Interviewer: The target is the Cro protein from Ruthgordonvirinae: MQHGKPAILRVNQDAVRQGMKRKRIPNFDVLAERLSVSRATIYRTVTGSDTPNPAVLAGLHLWLGIPWTRLLVAEDPNVDTASERLAS

The starting antibody Fv, numbered sequentially along each chain, is: VH: QVQLVQSGAEVKETGESLNISCKVSGNKFTGYFFSWVRQMPGNGLEWMGRIFPGFGDANYRPSFQGHVTISADKSTSTAYLQWRSLKASDTAMYYCARSELVKTGNGHLGFNKAIWGQGTMVTVSS VL: EIVMTQSPLTLPVTPGAPASISCRSSQSLLSSNDGESLDWYLQKPGQSPQLLIYLVSKRSSGVPDRFSGSGSGTDFTLKISRVEAEDVGVYYCMQDLKIIDFGQGTRLEIK

Co-folded model of the target and the binder:
Amino acid sequence: MQHGKPAILRVNQDAVRQGMKRKRIPNFDVLAERLSVSRATIYRTVTGSDTPNPAVLAGLHLWLGIPWTRLLVAEDPNVDTASERLAS
Amino acid sequence: QVQLVQSGAEVKETGESLNISCKVSGNKFTGYFFSWVRQMPGNGLEWMGRIFPGFGDANYRPSFQGHVTISADKSTSTAYLQWRSLKASDTAMYYCARSELVKTGNGHLGFNKAIWGQGTMVTVSS
Amino acid sequence: EIVMTQSPLTLPVTPGAPASISCRSSQSLLSSNDGESLDWYLQKPGQSPQLLIYLVSKRSSGVPDRFSGSGSGTDFTLKISRVEAEDVGVYYCMQDLKIIDFGQGTRLEIK
């Protein structure tokens, strides 16, 4: 009777990369300053180990001009898990 | 496990260019920050800059901005430290290091540098 | 940039005795969203630096529990409860708020 795991919200890394290029944001250090969050919070949100930070998502949408439909990816955790996470 | 293997020792003259490398074993290159750290003979450690491969340019300590170039090649899992024109004061040991995301029990985030390369000795004669 | 000042710069210790190394930052390392990114590294003679302590007080994997870190804000301490011969080397504190800064190093010696 156990339900599967709920859907996981992830960030589209290519969308972030392209938004940074369009806005001439040269690296994560500058992105963190632009979004008023830490480098670690940007890293965690973009690399996808946990639920994305809402302030980061809002900042990426508002200030990098990334449409929600390009920024957000829904993952189905009930399908086979891919490789291990990048930051373990 | 994960190893950072640096290119071999270099003996150069002032004014020459140089490119030294830091190769990461396995699939552990993308998704991490890599730093370069200088250690001049008989001296302490000095951070030069870092790069997050695939997400833009390196970020530098201001004193190194414009003097060195930090880059990465995802296809070979290799980070680079480059000089266009070496100075005698560039004589040093150079380390690369990979940052690890870490957190407290309270969920506060930070980075540490648990994985280091073996070092590359660069000697620059005038 | 944050100036990281270590004390003492040279620390001769009798085997089995405790040792204490101080690290003071020129500004607070406290952050509203992050842990305090203050690490301790040991560089043994002829070797690369190795991580001992991260986030002020967390021991890295494989580091003996005779090593401990403490502190907050601007004042941090590394303690070794009983120094062993293998502990010889240079100890560095390091901060990583934005630009990484190392302390100048403390050379631990057996006397």

Designer: All structures and binding effects here are computed, not measured, and may be mistaken.

Interviewer: Does the heavy S99E variant bind more or less avidly than the starting design?

Designer: More avidly, by prediction. Ser99 has no steady contact, whereas glutamate forms a salt bridge with target Arg39. That arginine lies near heavy Arg50, so added negative charge plausibly suits the spot. The substitution stays.

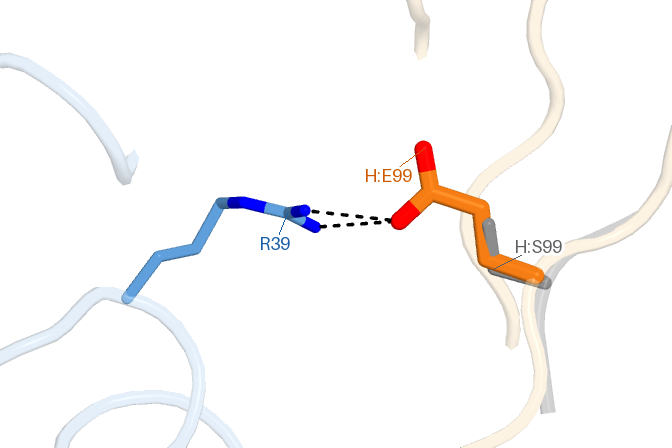
Heavy S99E beside target Arg39, with the old side chain gray, the new orange and target residues blue. The close-ups each come from a single predicted structure, whose polar contacts are dashed; the discussion ignores those that don't recur across predictions.

Interviewer: Do heavy D57S and light L97V damage binding?

Designer: They don't; predicted binding is stable. Heavy Asp57 rests against target Pro26 and Asn27, while serine holds them through backbone hydrogen bonds. Neither residue at light 97 makes steady contact. The pair is not kept.

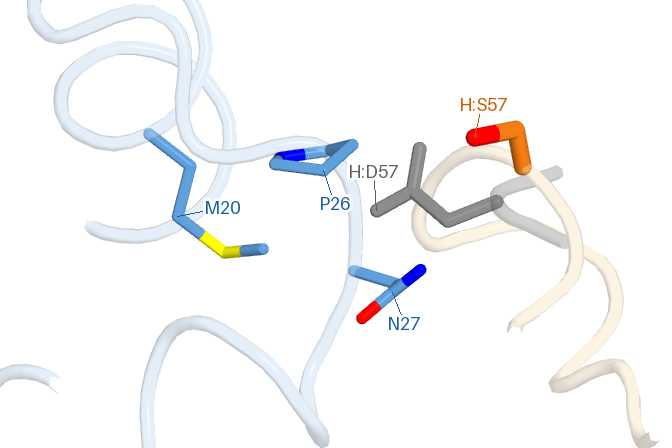
Heavy D57S with target Met20, Pro26 and Asn27.

Interviewer: Would light N33I compromise the hold on the target?

Designer: Yes, likely, according to the model. Asparagine grazes target Ser36, and isoleucine only brushes Val37, Ser38 and Thr41. A greasy side chain may be poorly suited to these hydroxyl-bearing neighbors. It is dropped.

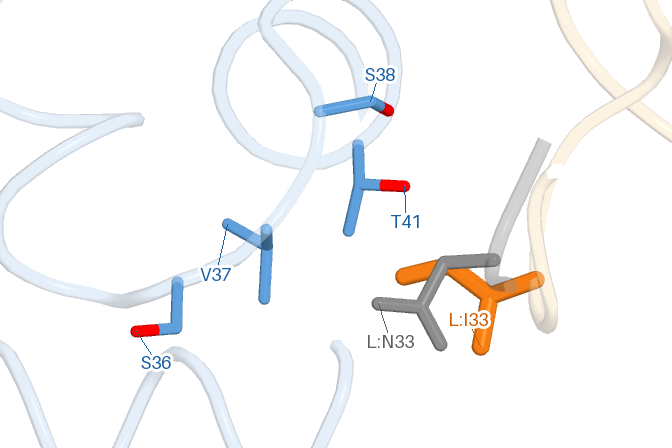
Light N33I with target Ser36, Val37, Ser38 and Thr41.

Interviewer: Are heavy D57S and A58I with light S31D and N33D harmful or helpful?

Designer: Helpful, the prediction says. Light Asp33 now hydrogen-bonds to target Thr41 and the Ser38 backbone, while light Asp31, at a previously idle position, skims Ser38. Heavy Ser57 touches target Asn27 but loses Pro26, and heavy 58 keeps its backbone bond to Asn27. The new bonds may explain the gain, though no substitution is isolated. All four carry forward.

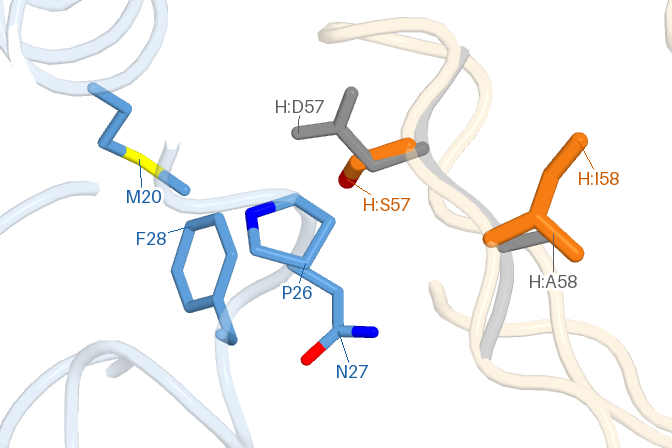
Heavy D57S and A58I with target Met20, Pro26, Asn27 and Phe28.

Interviewer: Can light D34T be regarded as beneficial?

Designer: No, it is computed to be inconsequential. Aspartate hydrogen-bonds to target Ser38 and Thr41, while threonine hardly reaches Ser38. Those bonds seem dispensable, perhaps because light Asp33 serves the same patch. Asp34 remains.

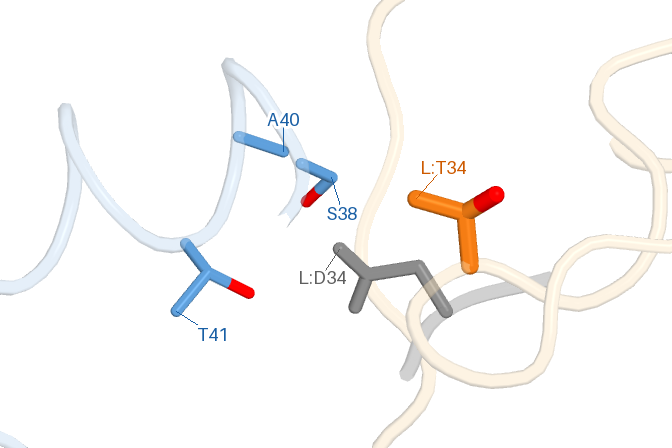
Light D34T with target Ser38, Ala40 and Thr41.

Interviewer: Do heavy N59Q and G110A reduce affinity?

Designer: Yes, predicted affinity falls sharply. The longer Gln59 still lies against target Asn27 and Asp29 but loses asparagine's hydrogen bond to Asp29. Heavy 110 just grazes target Ala40 either way, although replacing glycine could strain the loop. Either substitution may be responsible, and both are discarded.

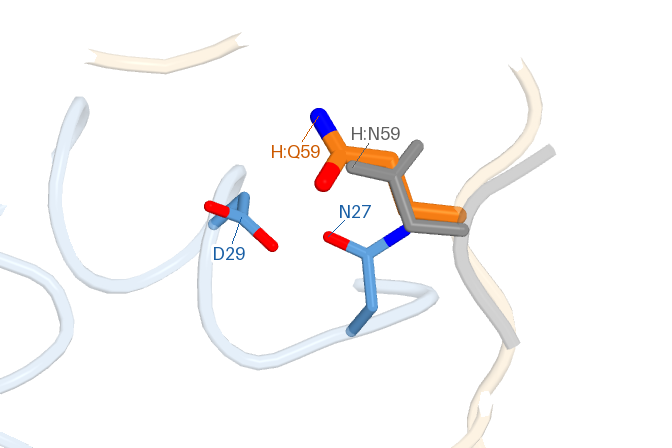
Heavy N59Q with target Asn27 and Asp29.

Interviewer: With heavy G31N and G54N, is binding more or less avid than in the best design so far?

Designer: More avid, in the model. Heavy 31 keeps its backbone bond to target Tyr43. Gly54 only skims target Arg17, whereas Asn54 hydrogen-bonds to Gln13, an amide pairing that may supply the gain. Both are kept.

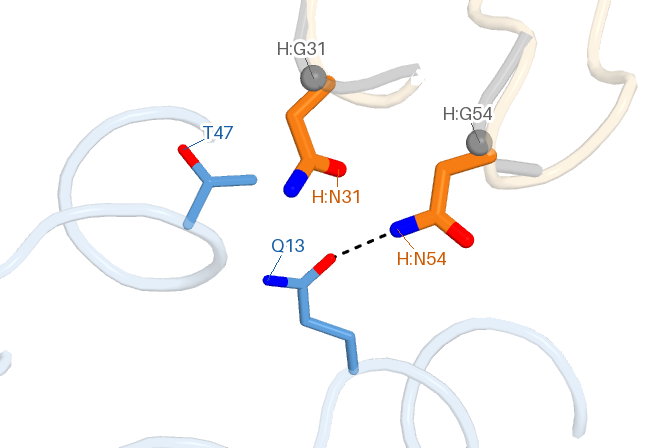
Heavy G31N and G54N with target Gln13 and Thr47.

Interviewer: Do heavy F33W, R50E, S57I and L109N damage binding?

Designer: They do; predicted binding suffers badly, and the model cannot place the variant reliably. Previously, Phe33 meets target Phe28, Arg39 and Tyr43, Arg50 pairs with Asp29, Ser57 touches Asn27, and Leu109 covers Ala40 and Arg44. Glu50 might repel target Asp29, but blame cannot be assigned. None is kept.

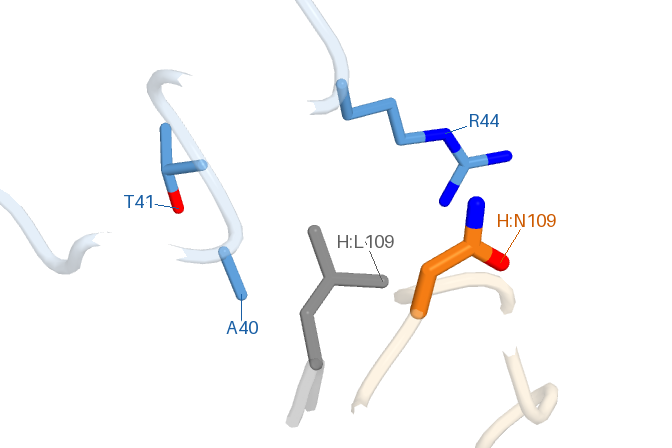
Heavy L109N, laid onto the earlier design's pose, with target Ala40, Thr41 and Arg44.

Interviewer: Would heavy R50F and I58T compromise the hold?

Designer: Yes, probably severely, by prediction. Phe50 still leans on target Arg39 and removes the like-charge encounter there, but forfeits the salt bridge to Asp29. Thr58 preserves the backbone bond to target Asn27. The lost bridge is the likelier cause, though light Asp34 also releases target Ser38. Both are rejected.

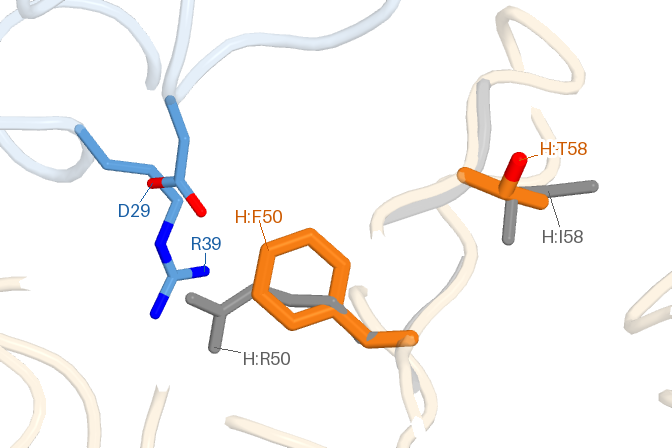
Heavy R50F and I58T with target Asp29 and Arg39.

Interviewer: Are heavy F52L and L109I harmful or helpful?

Designer: Very harmful, the model suggests. Phe52 spans target Phe28 and Tyr43, while leucine reaches only Phe28. Ile109 keeps target Arg44 but loses Ala40. New bonds from heavy Asn54 to target Arg17 don't rescue the pair, so shape seems to matter beyond hydrophobicity. Neither stays.

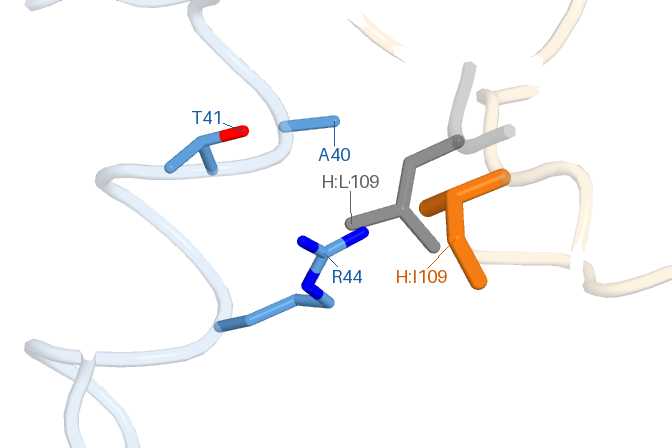
Heavy L109I with target Ala40, Thr41 and Arg44.

Interviewer: Can heavy F33Y and N54P be regarded as beneficial?

Designer: No, they are predicted to be detrimental. Tyr33 retains target Arg39 and Tyr43 but loses Phe28, perhaps because its hydroxyl fits poorly there. Pro54 gives up the hydrogen bond to target Gln13 and merely brushes Arg17. Heavy Asn59 also loses close contacts. Both are dropped.

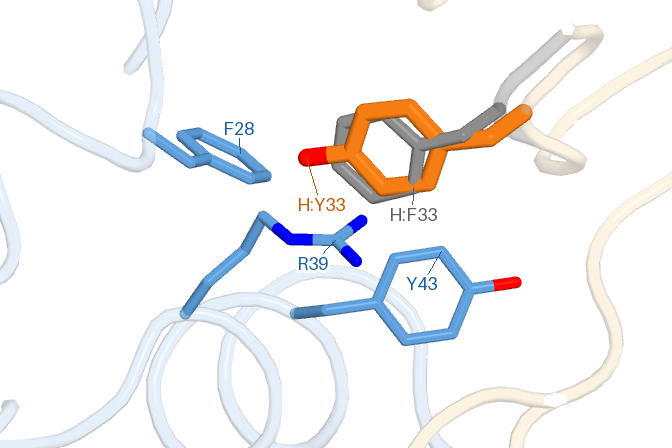
Heavy F33Y with target Phe28, Arg39 and Tyr43.

Interviewer: Do heavy F33Q and F52I reduce affinity?

Designer: Yes, the expected loss is large, and no trustworthy binding arrangement emerges. Both phenylalanines contact target Phe28 and Tyr43, so removing them together plausibly dismantles an aromatic cluster. The phenylalanines remain.

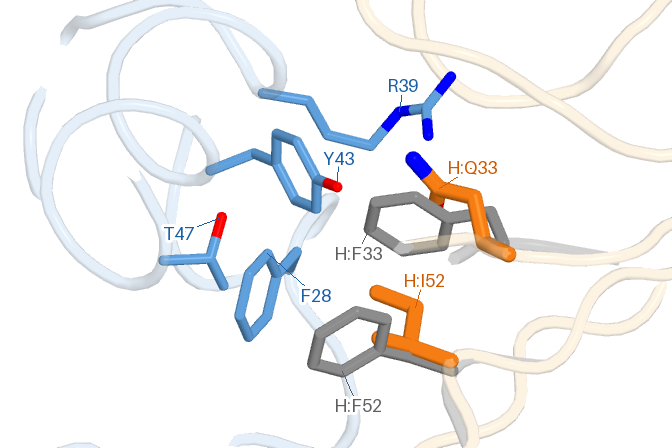
Heavy F33Q and F52I, laid onto the earlier design's pose, with target Phe28, Arg39, Tyr43 and Thr47.

Interviewer: Does the heavy L101T variant bind more or less avidly?

Designer: Far less avidly, as modelled. Leucine fits against target Ala40, Tyr43 and Arg44, while threonine touches only Tyr43. The shorter, more polar side chain presumably leaves this helix surface uncovered. Leu101 stays.

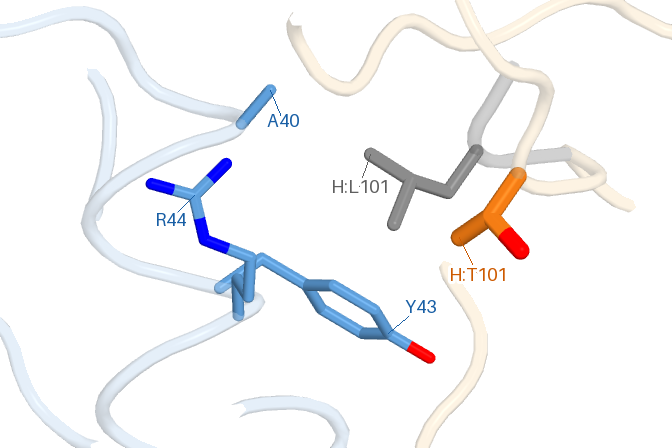
Heavy L101T with target Ala40, Tyr43 and Arg44.

Interviewer: Do heavy L109Q and light K58N damage binding?

Designer: They don't; predicted binding improves. Heavy Leu109 simply rests against target Ala40 and Arg44. Glutamine keeps the Ala40 contact and hydrogen-bonds to Thr41 and Arg44. Light 58 has no steady contact either way, so glutamine is the probable, though unproven, contributor. Both carry forward.

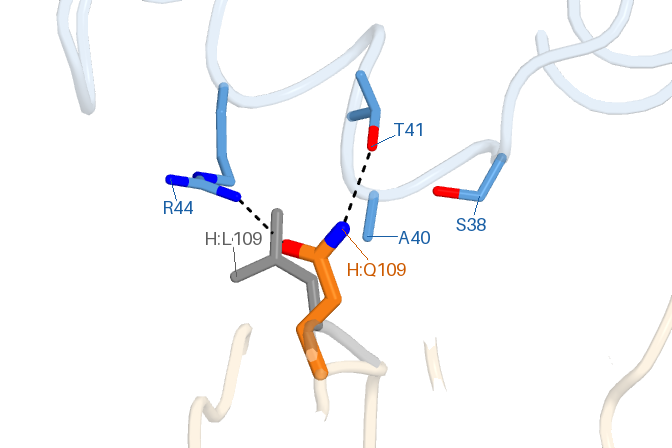
Heavy L109Q with target Ser38, Ala40, Thr41 and Arg44.

Interviewer: Would heavy F33L and light L97F compromise the hold?

Designer: Yes, the computed hold weakens greatly. Heavy Leu33 keeps target Tyr43 but loses Phe28 and Arg39. Light 97 stays marginal, skimming target Asp29 and now Arg39. The missing ring at heavy 33 is the natural suspect. Neither is kept.

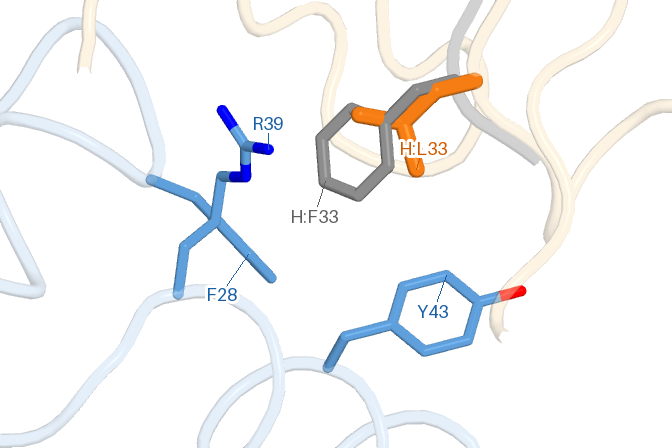
Heavy F33L with target Phe28, Arg39 and Tyr43.

Interviewer: Are heavy T30K, N31S, L101S and Q109W harmful or helpful?

Designer: Strongly harmful, by prediction, and the binder shifts position. Ser101 retains only target Tyr43, much as threonine does. Trp109 lies against target Arg44 without glutamine's hydrogen bonds. Ser31 keeps the backbone bond to target Tyr43 but loses Thr47, and Lys30 gains only a glancing contact with Ser88. Several losses may add up, and all four are discarded.

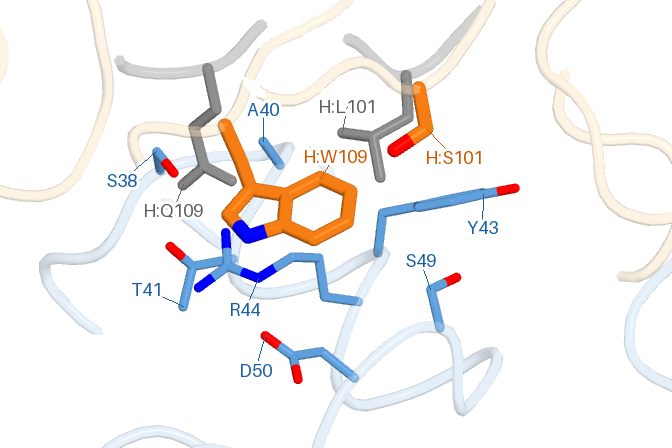
Heavy Q109W and L101S with target Ser38, Ala40, Thr41, Tyr43, Arg44, Ser49 and Asp50.

Interviewer: Can heavy S57T and N59D be regarded as beneficial?

Designer: No, the predicted effect is detrimental. Thr57 adds contact with target Pro26. Asp59 hydrogen-bonds to target Asn27, but replaces asparagine's bond to Asp29 with a like-charge encounter, which probably outweighs the gains. Both are dropped.

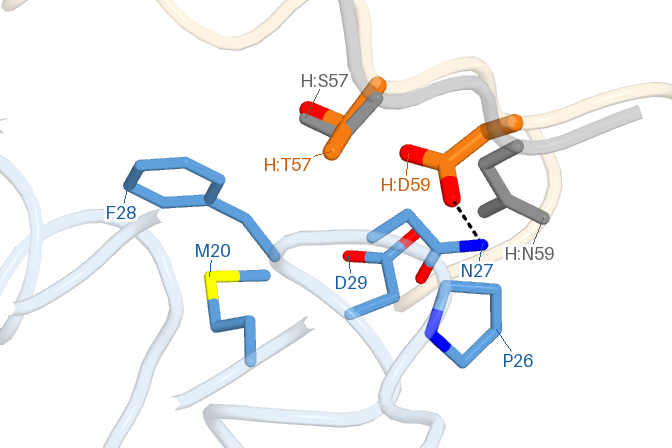
Heavy N59D and S57T with target Met20, Pro26, Asn27, Phe28 and Asp29.

Interviewer: Which design is best overall?

Designer: The one with heavy G31N, G54N, D57S, A58I, S99E and L109Q, plus light S31D, N33D and K58N. It is predicted to bind far better than the start, with a confidently modelled interface. Its sequence is: VH: QVQLVQSGAEVKETGESLNISCKVSGNKFTNYFFSWVRQMPGNGLEWMGRIFPNFGSINYRPSFQGHVTISADKSTSTAYLQWRSLKASDTAMYYCAREELVKTGNGHQGFNKAIWGQGTMVTVSS VL: EIVMTQSPLTLPVTPGAPASISCRSSQSLLDSDDGESLDWYLQKPGQSPQLLIYLVSNRSSGVPDRFSGSGSGTDFTLKISRVEAEDVGVYYCMQDLKIIDFGQGTRLEIK

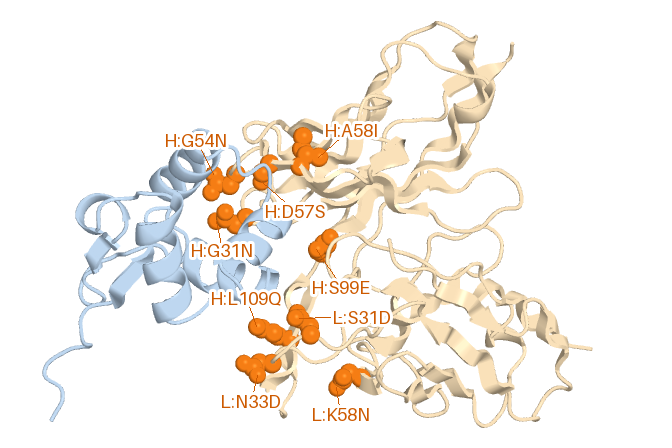
The final complex, target pale blue and binder pale orange, with side chains that differ from the start as orange spheres.

Interviewer: What does this target want from a binder?

Designer: The predictions favor a hydrophobic core: phenylalanines at heavy 33 and 52 against target Phe28 and Tyr43, and leucine at heavy 101 across Ala40, Tyr43 and Arg44. Heavy Phe55 and Phe111 also make broad contact, though neither is varied.

Around that core, they favor matched polar partners. Heavy Glu99 and light Asp96 pair with target Arg39, heavy Arg50 and Asn59 with target Asp29, and light Lys98 with target Glu33. Amides suit heavy 54, facing target Gln13, and heavy 109, facing Thr41 and Arg44.

They disfavor shortening heavy Leu101 and placing isoleucine at light 33. Judging from combined substitutions only, they also argue against replacing the core rings, losing the bonds to target Asp29, or putting negative charge beside it.